# Design review of an antibody Fv against the YdiP HTH domain

The starting design was an antibody Fv set against the AraC/XylS-type helix-turn-helix domain of YdiP, an uncharacterized Escherichia coli transcriptional regulator. All structures and binding effects here were computed rather than measured, and could be mistaken.

Target: KDILFYLNNNYREKITLEQLSKKFRASVSYICHEFTKEYRISPINYVIQRRMTEAKWSLTNTELSQAEISWRVGYENVDHFAKLFLRHVGCSPSDYRRQ

Starting design: VH: QVQLQESGPGLVAPSQSLSITCTVSGFSVSSYNFNWVRQPPGKGLEWLGMIFNDGSATYNSALKSRLSISKDNSKSQVFLKMNSLHTDDTARYYCARTDTQQMPYWGQGTTVTVSS VL: DIVLTQSPASLSASVGETVTITCRASGNIGIRLAWYQQKQGKSPQLLVYYAGELEDGVPSRFSGSGSGTQYSLKINSLQPDDFGSYYCQHNDLYATFGGGTKLEIK

Predicted complex (target, then binder):
Amino acid sequence: KDILFYLNNNYREKITLEQLSKKFRASVSYICHEFTKEYRISPINYVIQRRMTEAKWSLTNTELSQAEISWRVGYENVDHFAKLFLRHVGCSPSDYRRQ
Amino acid sequence: QVQLQESGPGLVAPSQSLSITCTVSGFSVSSYNFNWVRQPPGKGLEWLGMIFNDGSATYNSALKSRLSISKDNSKSQVFLKMNSLHTDDTARYYCARTDTQQMPYWGQGTTVTVSS
Amino acid sequence: DIVLTQSPASLSASVGETVTITCRASGNIGIRLAWYQQKQGKSPQLLVYYAGELEDGVPSRFSGSGSGTQYSLKINSLQPDDFGSYYCQHNDLYATFGGGTKLEIK
């Protein structure tokens, strides 16, 4: 639960399994296993999901460009953001904004 | 090895335009974001703007009417243009590449003097 | 737009002393604050990011802390190589630098 709280408050920043391992003083394997057992999603995929949720909100509720939204949710590479968005949301950021 | 090098005109008259080129090597320009930062003599750092890897840019709000940042991926170059120069635009101009949304890689900077 | 206010604007200290430089943000910026060192005649160098994380290669006598609107950079056991200027920087869409702190060795 402490890991979930940390992820909810820090998902916009770079997060690695190694950082989590050091911060919570547990192995990468243990963290992934216990988090996935409890929440049915890996810690890293949870971060992606949180970032995509914020991106969706920004696309419909702000005038920020795709690059600006990408940066705000933690992706400095806009093309990488767009690929992840398509994979996890099912359409491009541009298409999402138009709907 | 990441390298950035700025080149500019040195001396420019007031009311004219400034153009500075950042030439990079050791990585693909199309994959990263770049910042422009200036420093007037004896003064602090002032952020000017950032170009994203897709070519879009954000600018310092106080200067954005005079600024344009662009790039040429095939030439490995990032460009800063500033119009309507004043003498207080005299500064050392830096380009910097982001990594993890910070600026660990900076060029040496190039000095531009705005004087008649 | 976020404004960063550094203090002090300058300070002098002896080798071996511990100094603290502060940075105050005009609004909540969380942990999105970095510290840069600039030695005379050189480009800035990243020291600290996410308010408290040291960049690789930075000596452990440097430490950053803070969140929200109040941040500090602490330099323990000051060395001759530490003199120069220090800047805090907010790394959102509109990056902002503080006004700088000039550290002079007595």
């Amino acid at each position: 639960k402490d890991i979930l709280f940390y992820l909810n408050n820090n998902y916009r920043e770079k997060i690695t399994l190694e950082q989590l391992s050091k911060k919570f003083r547990a192995s990468v394997s243990y963290i992934c296993h216990e988090f996935t057992k409890e929440y049915r999603i890996s810690p890293i995929n949870y971060v992606i999901q949180r970032r995509m949720t914020e991106a969706k909100w920004s696309l419909t509720n702000t005038e920020l460009s795709q690059a600006e939204i990408s940066w705000r949710v933690g992706y400095e590479n806009v093309d990488h953001f767009a690929k992840l968005f398509l994979r996890h949301v099912g359409c491009s950021p541009s298409d999402y904004r138009r709907q | 090895q990441v390298q950035l090098q700025e080149s500019g005109p040195g001396l420019v008259a007031p009311s004219q335009s400034l153009s500075i080129t950042c030439t990079v090597s050791g990585f693909s320009v199309s994959s990263y974001n770049f910042n422009w930062v200036r420093q007037p003599p004896g003064k602090g750092l002032e952020w000017l703007g950032m170009i994203f890897n897709d070519g879009s840019a954000t600018y310092n709000s106080a200067l954005k009417s005079r600024l344009s940042i662009s790039k040429d991926n095939s030439k490995s170059q990032v460009f800063l243009k500033m119009n309507s120069l004043h003498t207080d635009d005299t500064a050392r101009y830096y380009c910097a590449r982001t990594d993890t949304q910070q600026m660990p890689y900076w060029g040496q900077g190039t000095t531009v003097t705005v004087s008649s | 737009d976020i404004v960063l206010t550094q203090s002090p604007a300058s300070l002098s200290a002896s080798v071996g002393e511990t100094v603290t430089i502060t940075c105050r943000a005009s609004g909540n910026i969380g942990i999105r604050l970095a510290w840069y060192q600039q030695k005379q005649g050189k480009s800035p160098q990243l020291l600290v990011y996410y308010a408290g994380e040291l960049e690789d290669g930075v000596p452990s006598r440097f430490s950053g802390s803070g969140s929200g609107t109040q941040y500090s950079l602490k330099i323990n056991s000051l060395q001759p190589d530490d003199f120069g200027s220090y800047y805090c920087q907010h790394n959102d869409l509109y990056a902002t630098f503080g006004g700088g702190t000039k550290l002079e060795i007595k």

Binder residues are marked VH or VL and numbered sequentially along each chain; unmarked residues belong to the target.

The Fv sat around the helical residue Trp71, which was met by VH Met50, VH Phe52, VH Thr98, VH Gln101 and VL Leu93. CDR-H2 covered Ala67, Glu68 and Asn77 to Asp79, while CDR-H3 hydrogen-bonded to the loop residue Glu76. The light chain reached Arg72 and a second loop, Arg12 to Lys14.

Mutant 1. VH F52Y + VH D54F + VL Y50E changed three contact residues. VH Phe52 had rested on Ala67, Trp71 and Val78, VH Asp54 on Val78, and VL Tyr50 on Glu13 and Lys14. The edits weakened predicted affinity. No reliable pose emerged, but trading a ring for a carboxylate beside Glu13 may have been unfavorable.

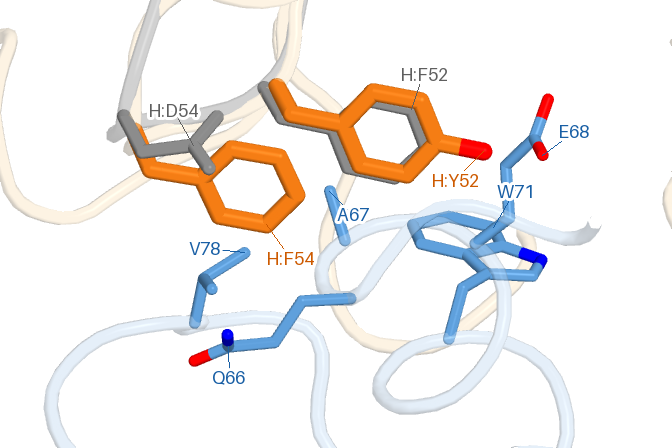
VH F52Y + VH D54F overlaid on the earlier pose near Ala67, Trp71 and Val78, with old side chains gray, new ones orange and target residues blue. In every panel, a dashed line is a polar contact in that particular model; the text goes by what most predictions agree on, which may be fewer bonds.

Mutant 2. VH F34V + VH Q101R altered one residue without steady target contact and another, VH Gln101, that lay against Trp71 and hydrogen-bonded to its backbone and to Glu76. This mutant was predicted to lose much affinity. It could not be placed confidently. Arginine may have fitted poorly beside Trp71, or the smaller valine may have unsettled the VH core.

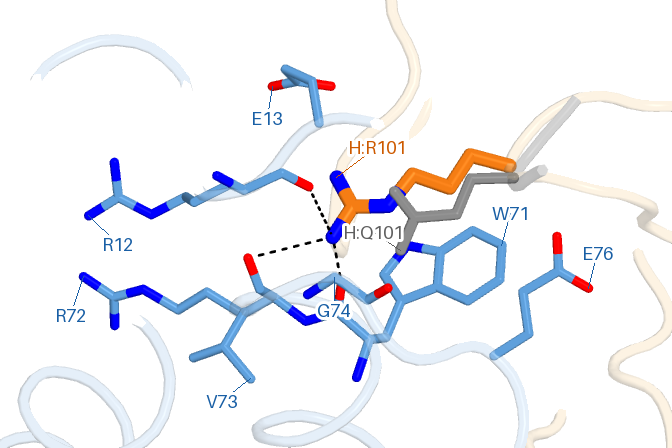
VH Q101R with Trp71, Gly74 and Glu76.

Mutant 3. VH F52M + VH D54N replaced the ring on Ala67, Trp71 and Val78 and the aspartate on Val78. After these edits, the binder was predicted to bind more loosely. VH Met52 reached only Ala67, VH Asn54 grazed Val78 and Asp79, and the salt bridge from VL Asp92 to Arg72 disappeared. A flexible methionine probably covered this patch less well than a flat ring.

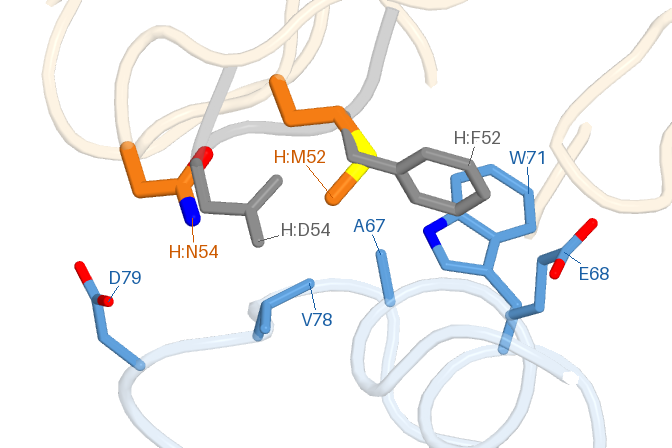
VH F52M + VH D54N with Ala67, Trp71, Val78 and Asp79.

Mutant 4. VH N53Q + VH Q101Y changed the asparagine bonded to Asn77, Asp79 and the Val78 backbone, and the glutamine at Trp71 and Glu76. Modelled association improved, making this the best design so far. VH Tyr101 lay against Trp71, Gly74 and Glu76 and hydrogen-bonded to the backbones of Trp71, Gly74 and Tyr75. VH Gln53 held only Val78, while VH Asp54 gained bonds to Ser65 and Ala67. Tyrosine's ring and polar tip plausibly suited the exposed backbone, although neither edit was tested alone.

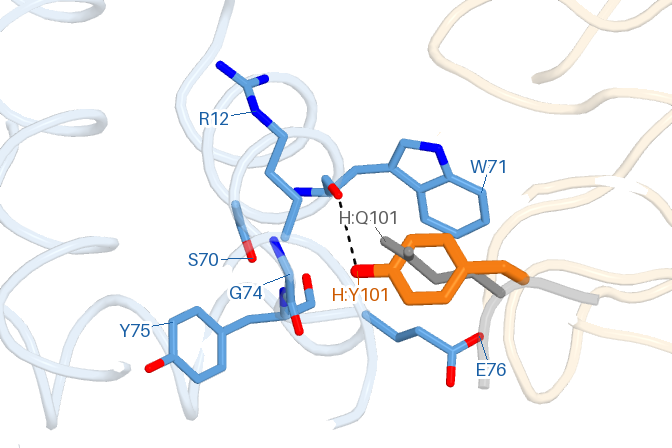
VH Q101Y with Trp71, Gly74, Tyr75 and Glu76.

Mutant 5. VL I29V + VL I31T + VL E53D worked along the light-chain edge. VL Ile29 had no steady contact, VL Ile31 leaned on Glu13, and VL Glu53 brushed Gln19. The change was computed to enhance affinity, and all three edits were kept. VL Thr31 hydrogen-bonded to Glu13 through both side chain and backbone, though VL Arg32 lost its salt bridge there. The other two new residues made little or no contact. A hydroxyl probably suited the carboxylate better than a hydrocarbon had.

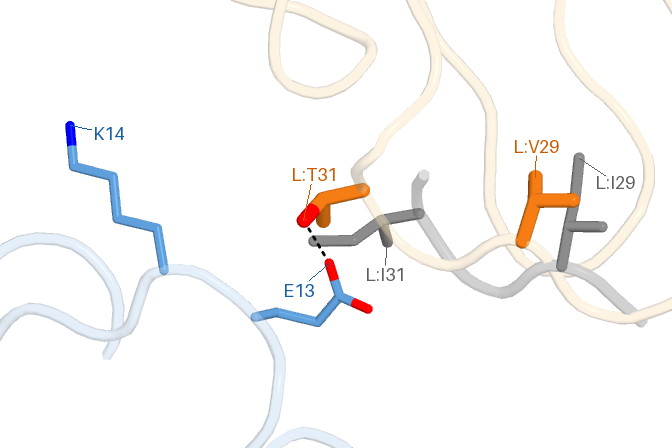
VL I31T + VL I29V with Glu13 and Lys14.

Mutant 6. VH S56Q + VH T100N lengthened a serine bonded to Ser65 and Glu68 and replaced a threonine whose backbone bonded to Glu76. In prediction, it performed worse than the best design so far. VH Asn100 kept the backbone bond, but VH Gln56 merely rested on Ser65. Glutamine was probably too long to reproduce the two hydrogen bonds.

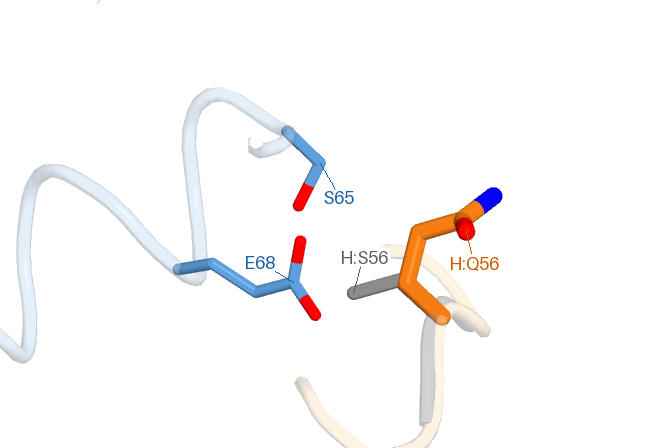
VH S56Q with Ser65 and Glu68.

Mutant 7. VH F52N + VL Y50A removed two rings, the first now on Ala67, Glu68 and Trp71 and the second on Lys14. The edits sharply weakened predicted affinity. No dependable pose was found; losing broad packing surfaces on both chains was a plausible cause.

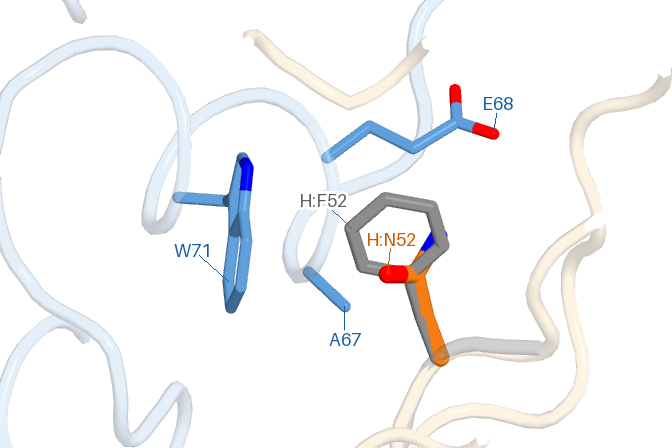
VH F52N overlaid on the earlier pose near Ala67, Glu68 and Trp71.

Mutant 8. VL G30S + VL L93V changed a glycine that skimmed Glu13 and a leucine lying on Leu64 and Glu68. This mutant was expected to lose a great deal of affinity. VL Ser30 met Glu13, and VL Val93 touched Glu68 and Arg72 but not Leu64. Backbone-mediated bonds to Val78, Ala67 and Glu13 vanished, suggesting that the shorter side chain or the loss of glycine had shifted the fit.

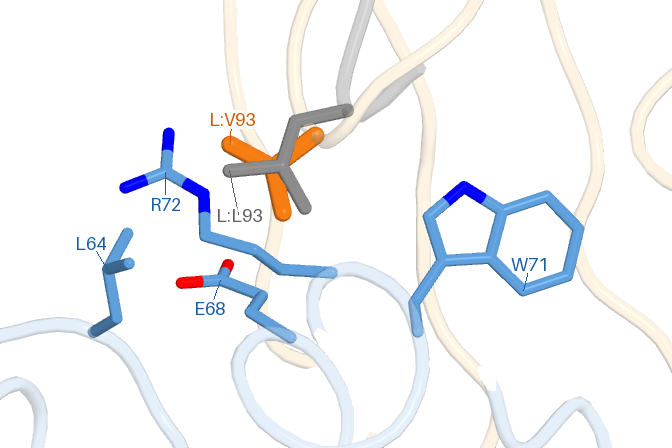
VL L93V with Leu64, Glu68 and Arg72.

Mutant 9. VH F52Y + VH Y101T altered both heavy-chain rings on Trp71, the second of which also bonded along the loop from Gly74 to Glu76. Afterward, the binder was predicted to bind far more loosely. The pose was uncertain, but threonine was presumably too short to do tyrosine's work, and the added hydroxyl at VH 52 may also have cost something.

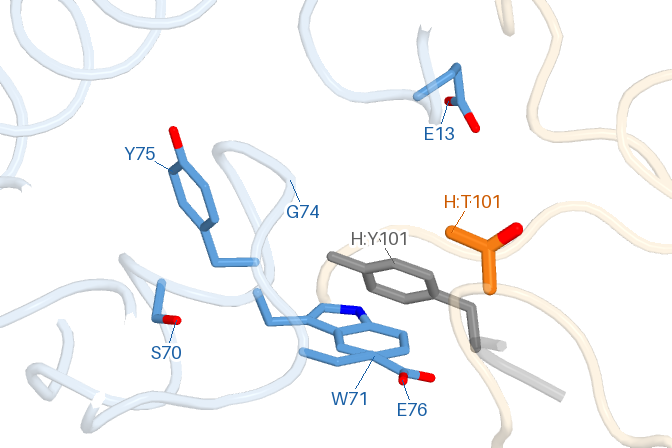
VH Y101T with Trp71, Gly74, Tyr75 and Glu76.

Mutant 10. VH T58I + VL R32L replaced a threonine just touching Glu68 and an arginine bonded to the backbones of Arg12 and Trp71. Modelled association deteriorated badly. VH Ile58 packed against Glu68, but VL Leu32 held no steady contact, and VH Asp54 lost its bonds to Ser65 and Ala67. The arginine had probably tied two target segments together, which leucine's nonpolar side chain could not do.

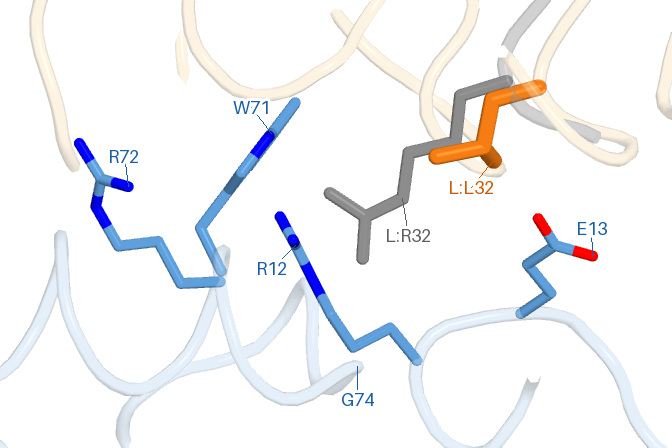
VL R32L with Arg12, Glu13 and Trp71.

Mutant 11. VH D99N + VH T100N changed an aspartate close to the likewise negative Glu76 and the threonine whose backbone bonded to it. The change was computed to enhance affinity and gave the new best design so far. VH Asn99 lightly touched Glu76, VH Asn100 kept the backbone bond, and VH Thr98 regained a hydrogen bond to Glu76. Relief of charge repulsion was the likelier explanation, since VH T100N had added no contact here or in mutant 6.

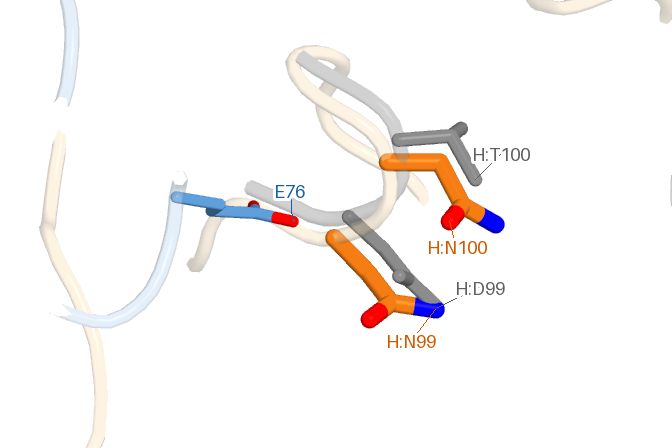
VH D99N + VH T100N with Glu76.

Mutant 12. VH T58N + VL G30K + VL L93N changed two residues that grazed Glu68 and Glu13, respectively, and the leucine on Leu64 and Glu68. It was predicted to perform far worse than the best design so far. The new residues hydrogen-bonded to Glu68, the Asn9 backbone and Arg72, in that order. However, VL Asn93 left Leu64, VL Thr31 released Glu13, and VH Ser56 released Glu68. The new polar contacts apparently did not repay these losses.

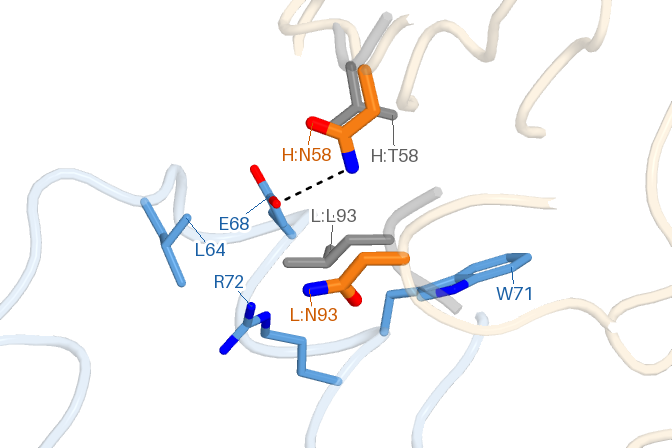
VL L93N + VH T58N with Leu64, Glu68 and Arg72.

Mutant 13. VH F52L + VL N91T replaced the ring on Ala67, Glu68 and Trp71 and an asparagine at the edge of Trp71. The edits weakened predicted affinity. VH Leu52 kept all three partners and VL Thr91 packed against Trp71, so the local contacts did not explain the result. The pose may have shifted, as VH Ser56 lost Glu68 and VL Leu93 lost Leu64.

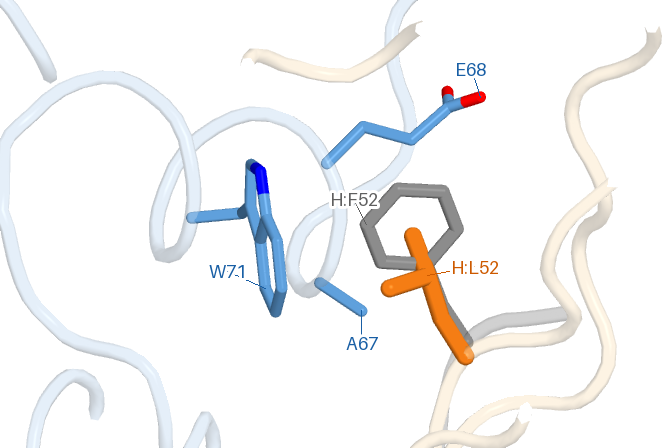
VH F52L with Ala67, Glu68 and Trp71.

Mutant 14. VH T58P + VH T98R changed one threonine that brushed Glu68 and another that lay on Trp71 and bonded to Glu76. This mutant was expected to lose much affinity. VH Arg98 still met Trp71 but, despite its charge, formed no bond to Glu76. VH Pro58 remained peripheral, and VH Ser56 lost Glu68. Arginine may have been too bulky, or proline may have distorted CDR-H2.

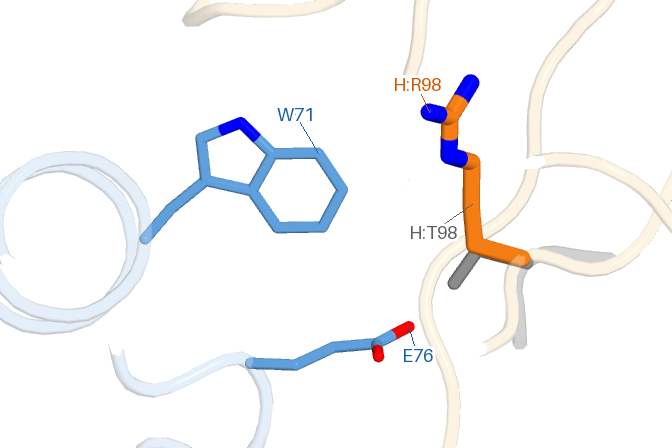
VH T98R with Trp71 and Glu76.

Mutant 15. VH T98M + VH Y101D + VL N91I replaced two residues that held Trp71 and Glu76 and one that skimmed Trp71. After these edits, the binder was expected to bind much more loosely. No trustworthy pose resulted. Aspartate removed a ring and put negative charge near Glu76, while methionine lacked threonine's hydroxyl; either could have contributed.

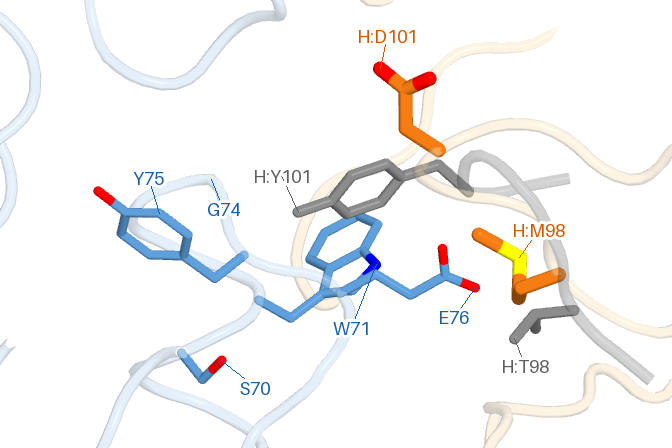
VH Y101D + VH T98M with Trp71, Tyr75 and Glu76.

Mutant 11 was the best overall, carrying VH N53Q + D99N + T100N + Q101Y and VL I29V + I31T + E53D. Its predicted binding was far better than the start's, and its modelled interface was confident. In that model, VL Asp53 also formed a salt bridge with Lys14.

Final design: VH: QVQLQESGPGLVAPSQSLSITCTVSGFSVSSYNFNWVRQPPGKGLEWLGMIFQDGSATYNSALKSRLSISKDNSKSQVFLKMNSLHTDDTARYYCARTNNYQMPYWGQGTTVTVSS VL: DIVLTQSPASLSASVGETVTITCRASGNVGTRLAWYQQKQGKSPQLLVYYAGDLEDGVPSRFSGSGSGTQYSLKINSLQPDDFGSYYCQHNDLYATFGGGTKLEIK

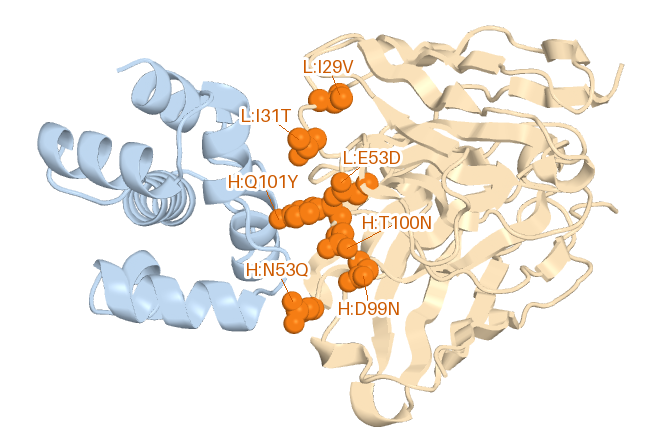
The final complex, with the target pale blue, the binder pale orange and side chains that differ from the start as orange spheres.

Because edits always came in groups, preferences at single positions remained inferences. The predictions favored enclosing Trp71 with phenylalanine at VH 52 and tyrosine at VH 101, the latter also bonding to the neighboring backbone. Near Glu76 they favored threonine at VH 98 and a neutral amide at VH 99. Around this center they favored short polar side chains at VH 54 and VH 56 for Ser65, Ala67 and Glu68, and leucine at VL 93 for Leu64. The Arg12 to Lys14 loop was best served by threonine at VL 31, arginine at VL 32 and tyrosine at VL 50. The predictions argued against losing the interface rings, putting acids near Glu76, lengthening VH 56 or VH 98, and trading established packing for new polar contacts at the rim.